# A nanobody against a DUF5988 family protein

A surface that mixes charged and nonpolar side chains poses a double problem: a binder must cover the greasy patches without burying an unpartnered charge. The site studied here, on a DUF5988 family protein from Streptomyces, was of this kind, with lysines, arginines and acidic residues lying among aromatic and aliphatic ones. All structures and outcomes described were computed predictions for the binding interface, not measurements.

Target sequence: MGAEIEVWVLLCGGPADFPEEKRHMKIAFRDLGDRVAVRFRSGYEHFEHAPDEETGEIAGVPVHRYRWLYQTEIAE

Starting nanobody: DVQLVESGGGLVQPGGSLRLSCAYSGSFSRLYVVDWYRQAPGKERELVAGIPAYDFIGADSTNYADSVKGRFTISRDSAKNTVYLQMNSLKPEDTAVYYCNALVRARGGDYNYWGQGTQVTVSS

Backbone model:
């Protein structure tokens, strides 16, 4: 069994005050293509992989782009 | 369907410690976030701590309510499908029912699931 391959992700869009330090994440390669949801304030911000956008780089590491979809609140 | 079961609550003296567990199971393809909430009598339910299934680069993945920072630590053991809340230096104001909540990808979409809660009582 090999080690899990991880990839870097950039979360784009969403609320203007979304923390920039939470826009850069790593996920397992097997999860690429699934949506990402991140807690912000009282709810969650949802992002989807944008595979038709160019894969960028940060410090020479390929970075996959995710674009914002919508926000949800926690159901009571 | 998805089930969450909290455990580890109890009665403890001020300054004491407890570790809560949230075991999640059922039919889902992805876990996004697990959060701990608490609700004291007569108060609104409040977020205590949260942990995403992902790691942020150059930033702490976990978040905490200001009232528990430095005292509580959230962690996850994915091999056991369990999230923990280590609670140290407990105070009477920490008395509440503690609930875990998970946002997951299940058949038909993304859903929040709640556990039934575990009581934590901090008193002399």
């Amino acid at each position: 069994m090999g080690a899990e391959i991880e990839v870097w992700v950039l979360l784009c869009g969403g609320p203007a005050d979304f923390p920039e330090e939470k826009r850069h994440m790593k996920i397992a390669f097997r999860d690429l293509g699934d949506r990402v949801a991140v807690r912000f304030r009282s709810g969650y911000e949802h992002f989807e992989h944008a595979p038709d956008e160019e894969t960028g780089e940060i410090a020479g590491v390929p970075v996959h782009r995710y674009r914002w979809l919508y926000q949800t609140e926690i159901a009571e | 369907d998805v089930q969450l079961v909290e455990s580890g609550g109890g009665l403890v003296q001020p300054g004491g410690s407890l570790r809560l567990s949230c075991a999640y199971s059922g039919s889902f393809s992805r876990l996004y976030v697990v959060d701990w909430y608490r609700q004291a009598p007569g108060k609104e339910r409040e977020l205590v701590a949260g942990i995403p299934a992902y790691d942020f680069i150059g930033a702490d993945s976990t978040n905490y309510a200001d009232s528990v920072k430095g005292r509580f630590t959230i962690s996850r053991d994915s091999a056991k499908n369990t999230v923990y809340l280590q609670m140290n230096s407990l105070k009477p104001e920490d008395t509440a029912v503690y609930y875990c909540n998970a946002l997951v990808r299940a058949r038909g979409g993304d859903y929040n699931y709640w556990g039934q809660g575990t009581q934590v009582t901090v008193s002399s």

Numbering runs sequentially along each chain, without an antibody numbering scheme. Every replacement was made in the nanobody, and each mutant was built on and compared with the working design, the best one up to that point.

## P52D/D55Y

The CDR2 mutant P52D/D55Y was predicted to strengthen binding and became the working design. The binder's P52 had made no lasting contact, whereas aspartate formed a salt bridge with the target's K22. At position 55, aspartate had sat near the like charge of the target's E6. Tyrosine removed that pairing, lay against the target's W8 and K26, and kept a backbone hydrogen bond to K26. Either replacement could have helped, although the binder's Y37 lost its contacts with the target's R39 and I74.

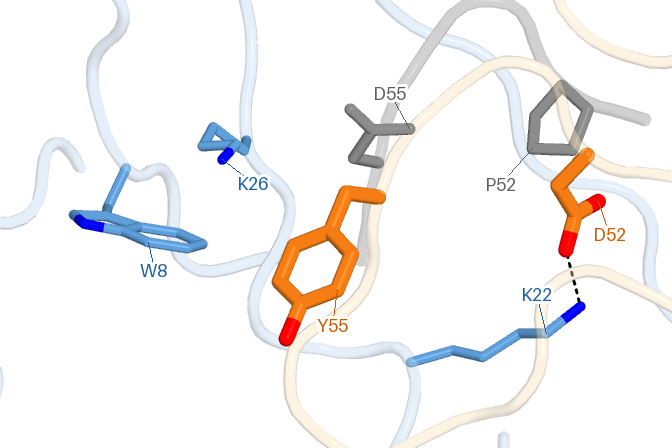
P52D and D55Y are shown with the target's W8, K22 and K26, with old side chains in gray, new ones in orange and target residues in blue. These views use one predicted model apiece and draw its polar contacts as dashes; the text goes by what most predictions agree on, which may be fewer bonds.

## D35G/Y54K

D35G/Y54K came out far behind in the prediction, with no reliable binding arrangement. In CDR1, D35 had formed a salt bridge with the target's R39, while Y54 in CDR2 had covered the target's M25 and I27. Glycine removed a charge partner and lysine brought charge to a nonpolar patch, so either could have been responsible.

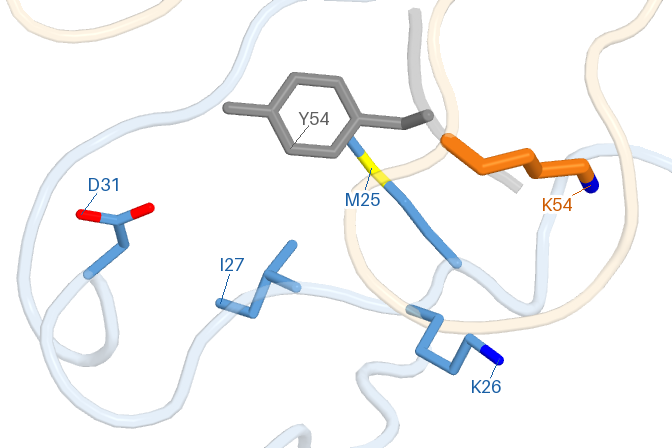
Y54K, overlaid on the earlier design's pose, is shown with the target's M25, K26, I27 and D31.

## N101V/D110S

Two CDR3 replacements, N101V/D110S, were predicted to weaken binding sharply, and the complex could not be modelled with confidence. The binder's N101 had only grazed the target's Y44 and I74, as D110 had its A37 and H46. Such light contacts did not explain so large a loss.

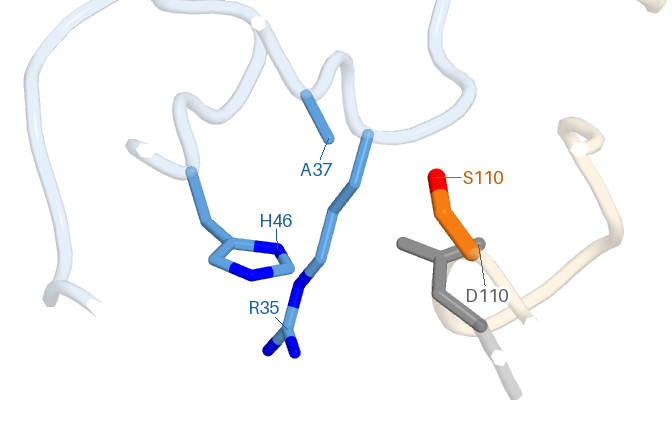
D110S is shown with the target's R35, A37 and H46.

## Y32I

On its own, Y32I in CDR1 fell far behind in the prediction and left the nanobody's placement uncertain. The tyrosine had rested on the target's V36 and A37. Isoleucine is also hydrophobic, but its branched shape may have been a poor substitute for a flat ring against this strand.

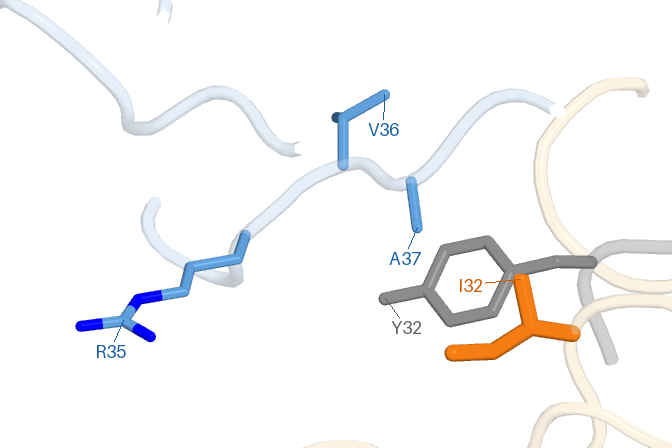
Y32I is shown with the target's R35, V36 and A37.

## Y55E

Y55E came out ahead in the prediction and was carried forward. Glutamate gave up tyrosine's contact with the target's W8 but added a salt bridge to its K26, keeping the backbone hydrogen bond. The ion pair apparently outweighed the renewed proximity of an acid to the target's E6, and glutamate's extra length may explain why it made a bridge that the original aspartate had not. The binder's Y37 also regained its contacts with the target's R39 and I74.

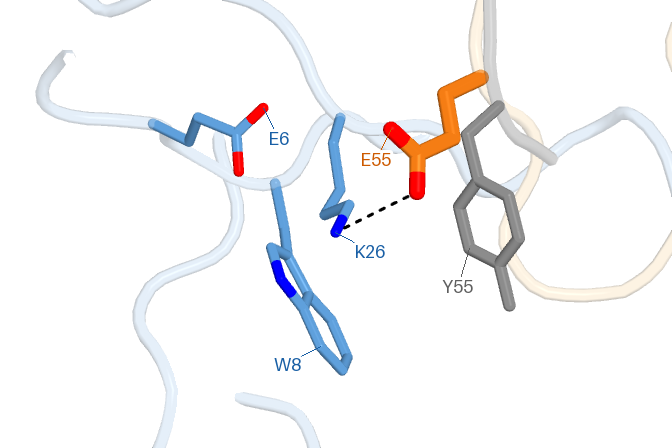
Y55E is shown with the target's E6, W8 and K26.

## F56L/D110P

For F56L/D110P, predicted binding was much weaker, and no dependable complex emerged. F56 in CDR2 had nestled against the target's K22, M25 and V38, and D110 now lay against its H46. Leucine may have filled the ring's space poorly, or proline may have distorted CDR3.

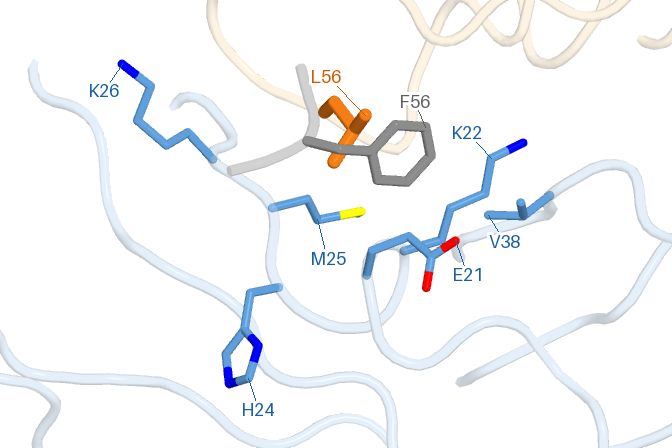
F56L, overlaid on the earlier design's pose, is shown with the target's E21, K22, H24, M25, K26 and V38.

## Y32F/L103V

The conservative pair Y32F/L103V finished far behind in the prediction, without a trustworthy pose. Phenylalanine stripped the hydroxyl from the ring beside the target's V36 and A37, while valine shortened the CDR3 side chain that had met the target's Y44. Each removed very little, but their effects could not be separated.

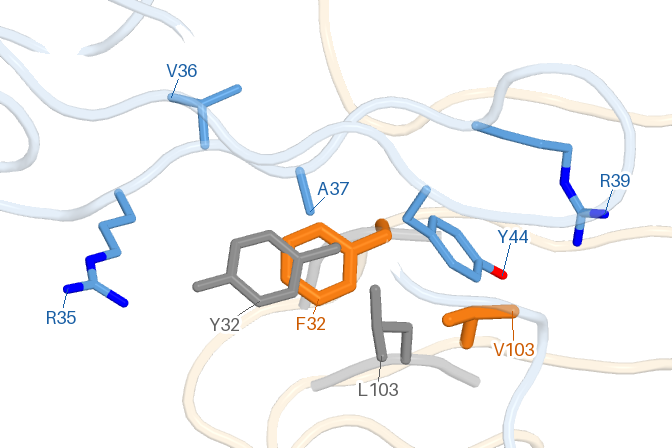
Y32F and L103V are shown with the target's R35, V36, A37, R39 and Y44.

## N101Y/R105G

N101Y/R105G, in CDR3, was predicted to weaken binding. Tyrosine made fuller contact with the target's Y44 and I74 than asparagine had, and glycine removed a positive charge near its R35. Both looked favorable locally, but the binder's V33, Y37 and L47 all lost contacts with the target's R39. That disruption may have cost more than the replacements gained.

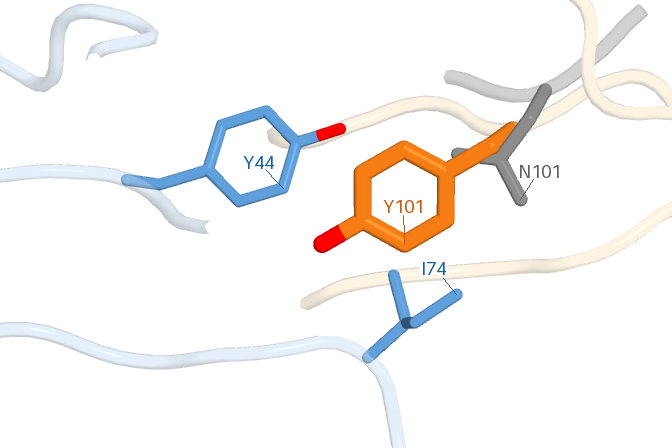
N101Y is shown with the target's Y44 and I74.

## D52P

Restoring the original proline with D52P put the mutant far behind in the prediction. The aspartate had formed a salt bridge with the target's K22 and a hydrogen bond to the backbone of its R39, and proline made neither. The binder's N112 also lost hydrogen bonds to the target's Y44 and A75. This single replacement isolated the value of D52, which probably anchored CDR2.

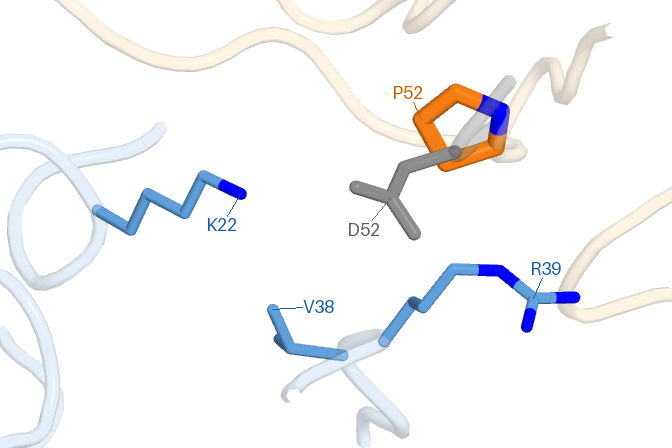
D52P is shown with the target's K22, V38 and R39.

## D52G/I57L

With D52G/I57L in CDR2, predicted binding weakened greatly and the pose became unreliable. Glycine removed the carboxylate that had engaged the target's K22, while leucine reshaped a side chain that had touched its W8, H24, M25 and K26. The previous mutant made the missing aspartate a likely cause, though leucine's share was unknown.

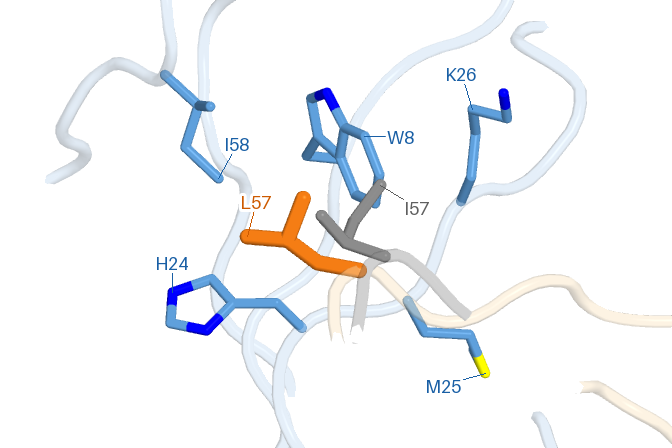
I57L is shown with the target's W8, H24, M25, K26 and I58.

## Y32H/I57L

Y32H/I57L was predicted to strengthen binding, and it became the working design. Histidine preserved a ring against the target's V36 and A37 and added a hydrogen bond to the A37 backbone. Leucine dropped the contacts with the target's M25 and K26 but retained those with W8 and H24, including the backbone hydrogen bond. The binder's G58 and R30 gained hydrogen bonds to the backbones of the target's E21 and D31, respectively. Neither replacement could be credited alone, but leucine was evidently compatible with the modelled interface.

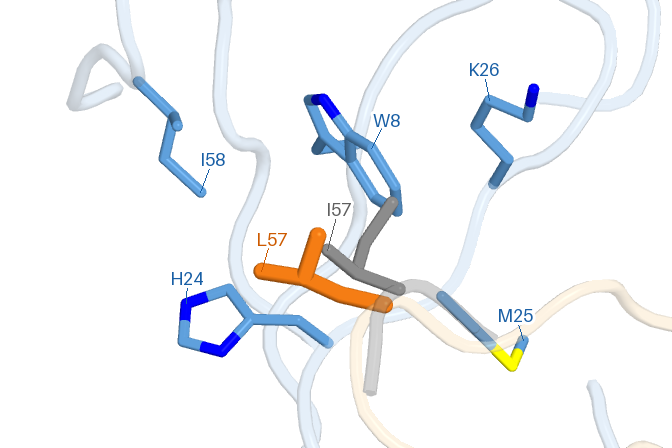
I57L is shown with the target's W8, H24, M25, K26 and I58.

## F56R

The prediction placed F56R far behind. Arginine still touched the target's K22 and hydrogen-bonded to its backbone, but abandoned phenylalanine's contacts with the target's M25 and V38. The salt bridge from the binder's D52 and the backbone bond from its G58 also disappeared. A positive charge beside the lysine probably both spoiled the nonpolar fit and disturbed the neighboring ion pair.

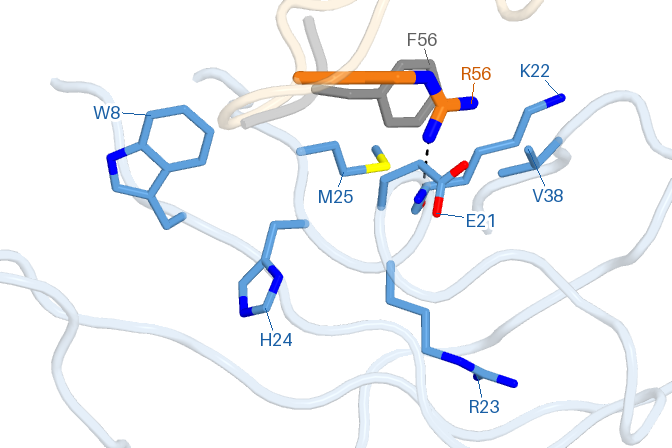
F56R is shown with the target's W8, E21, K22, R23, H24, M25 and V38.

## H32Y/G109E

H32Y/G109E came out behind in the prediction. Tyrosine still covered the target's V36 and A37, but hydrogen-bonded to the backbone of the target's R35 instead of A37. Position 109 in CDR3 made no persistent contact as either residue. This suggested that histidine was the better fit, although an indirect effect of the glutamate remained possible.

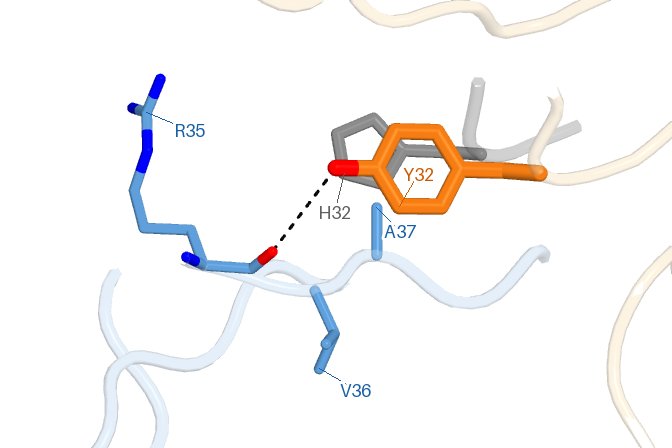
H32Y is shown with the target's R35, V36 and A37.

## G58T/A59L

Enlarging two CDR2 residues with G58T/A59L was predicted to weaken binding. Threonine lost glycine's backbone hydrogen bond to the target's E21 and merely brushed that residue, while leucine touched E21 as alanine had. The loop may have needed glycine's flexibility to approach the target's helix, and the added bulk found no new partner.

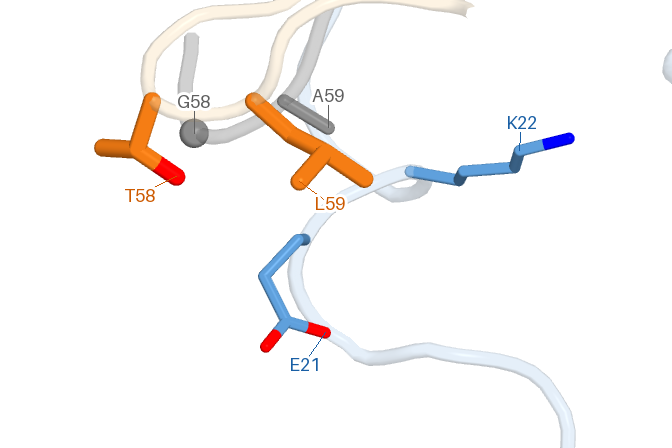
G58T and A59L are shown with the target's E21 and K22.

## R30W/D35E

R30W/D35E, in CDR1, trailed far behind in the prediction and yielded no convincing complex. The binder's R30 had formed a salt bridge with the target's D31, which tryptophan could not reproduce. Glutamate kept the charge of D35 but may have been too long for the pairing with the target's R39. The blame could not be divided.

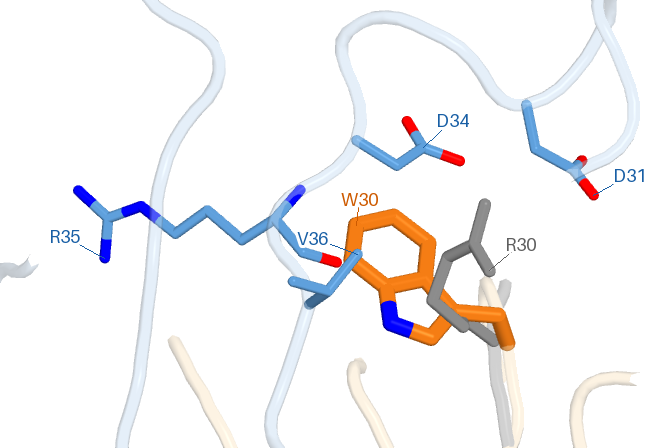
R30W, overlaid on the earlier design's pose, is shown with the target's D31, D34, R35 and V36.

## D52N/Y54D

The CDR2 pair D52N/Y54D was predicted to weaken binding severely, leaving the binding mode unresolved. Asparagine neutralized the partner of the target's K22, and aspartate replaced a ring that had covered the target's M25, I27 and V36. Both a lost ion pair and a charge against nonpolar residues were plausible causes.

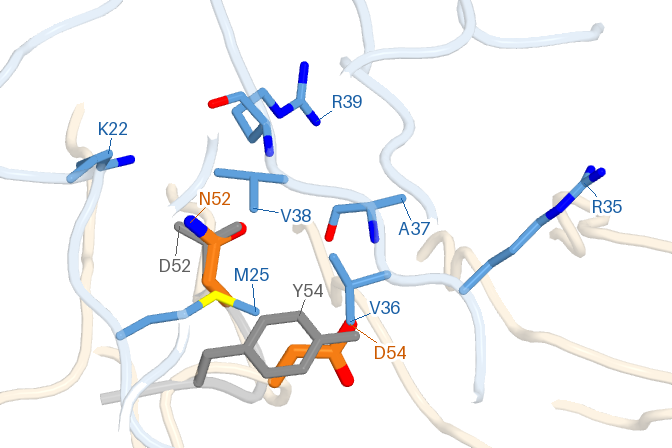
D52N and Y54D, overlaid on the earlier design's pose, are shown with the target's K22, M25, R35, V36, A37, V38 and R39.

## The resulting design and the site's preferences

The best design was the Y32H/I57L mutant, which differed from the start by Y32H/P52D/D55E/I57L. It came out far ahead of the starting nanobody in the prediction, with moderate confidence in its modelled interface.

Final nanobody: DVQLVESGGGLVQPGGSLRLSCAYSGSFSRLHVVDWYRQAPGKERELVAGIDAYEFLGADSTNYADSVKGRFTISRDSAKNTVYLQMNSLKPEDTAVYYCNALVRARGGDYNYWGQGTQVTVSS

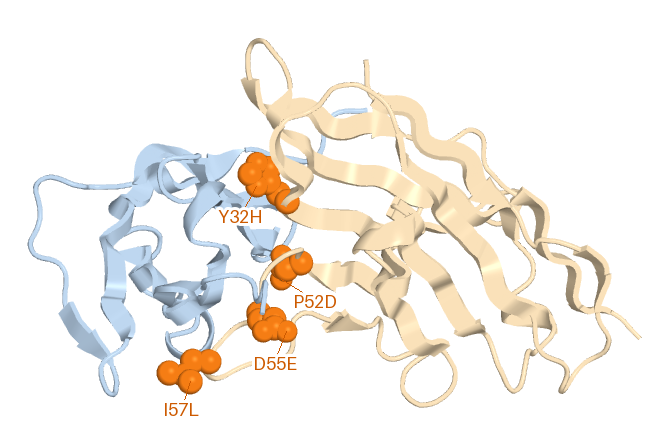
The whole complex is shown with the target in pale blue, the binder in pale orange and side chains that differ from the start as orange spheres.

The predictions favored acids facing the target's basic residues: D52 at K22 and E55 at K26, each supported by a single replacement. The binder's D35 at the target's R39 and its R30 at the target's D31 completed the pattern, although they were changed only in double mutants.

Among these ion pairs, the models favored rings on nonpolar surface, with the binder's F56 against the target's M25 and V38, and its Y54 against M25, I27 and V36. At binder position 32, a ring able to hydrogen-bond fared best, particularly histidine. The binder's L57 and small G58 and A59 accompanied close backbone pairing with the target's H24 and E21, while L103, N112 and W114 covered the target's Y44 and I74.

The predictions argued against removing the acid at binder position 52, placing a charge at 54 or 56, exchanging the ring at 32 for a branched chain, enlarging 58 and 59 together, or gaining contact elsewhere at the expense of those around the target's R39.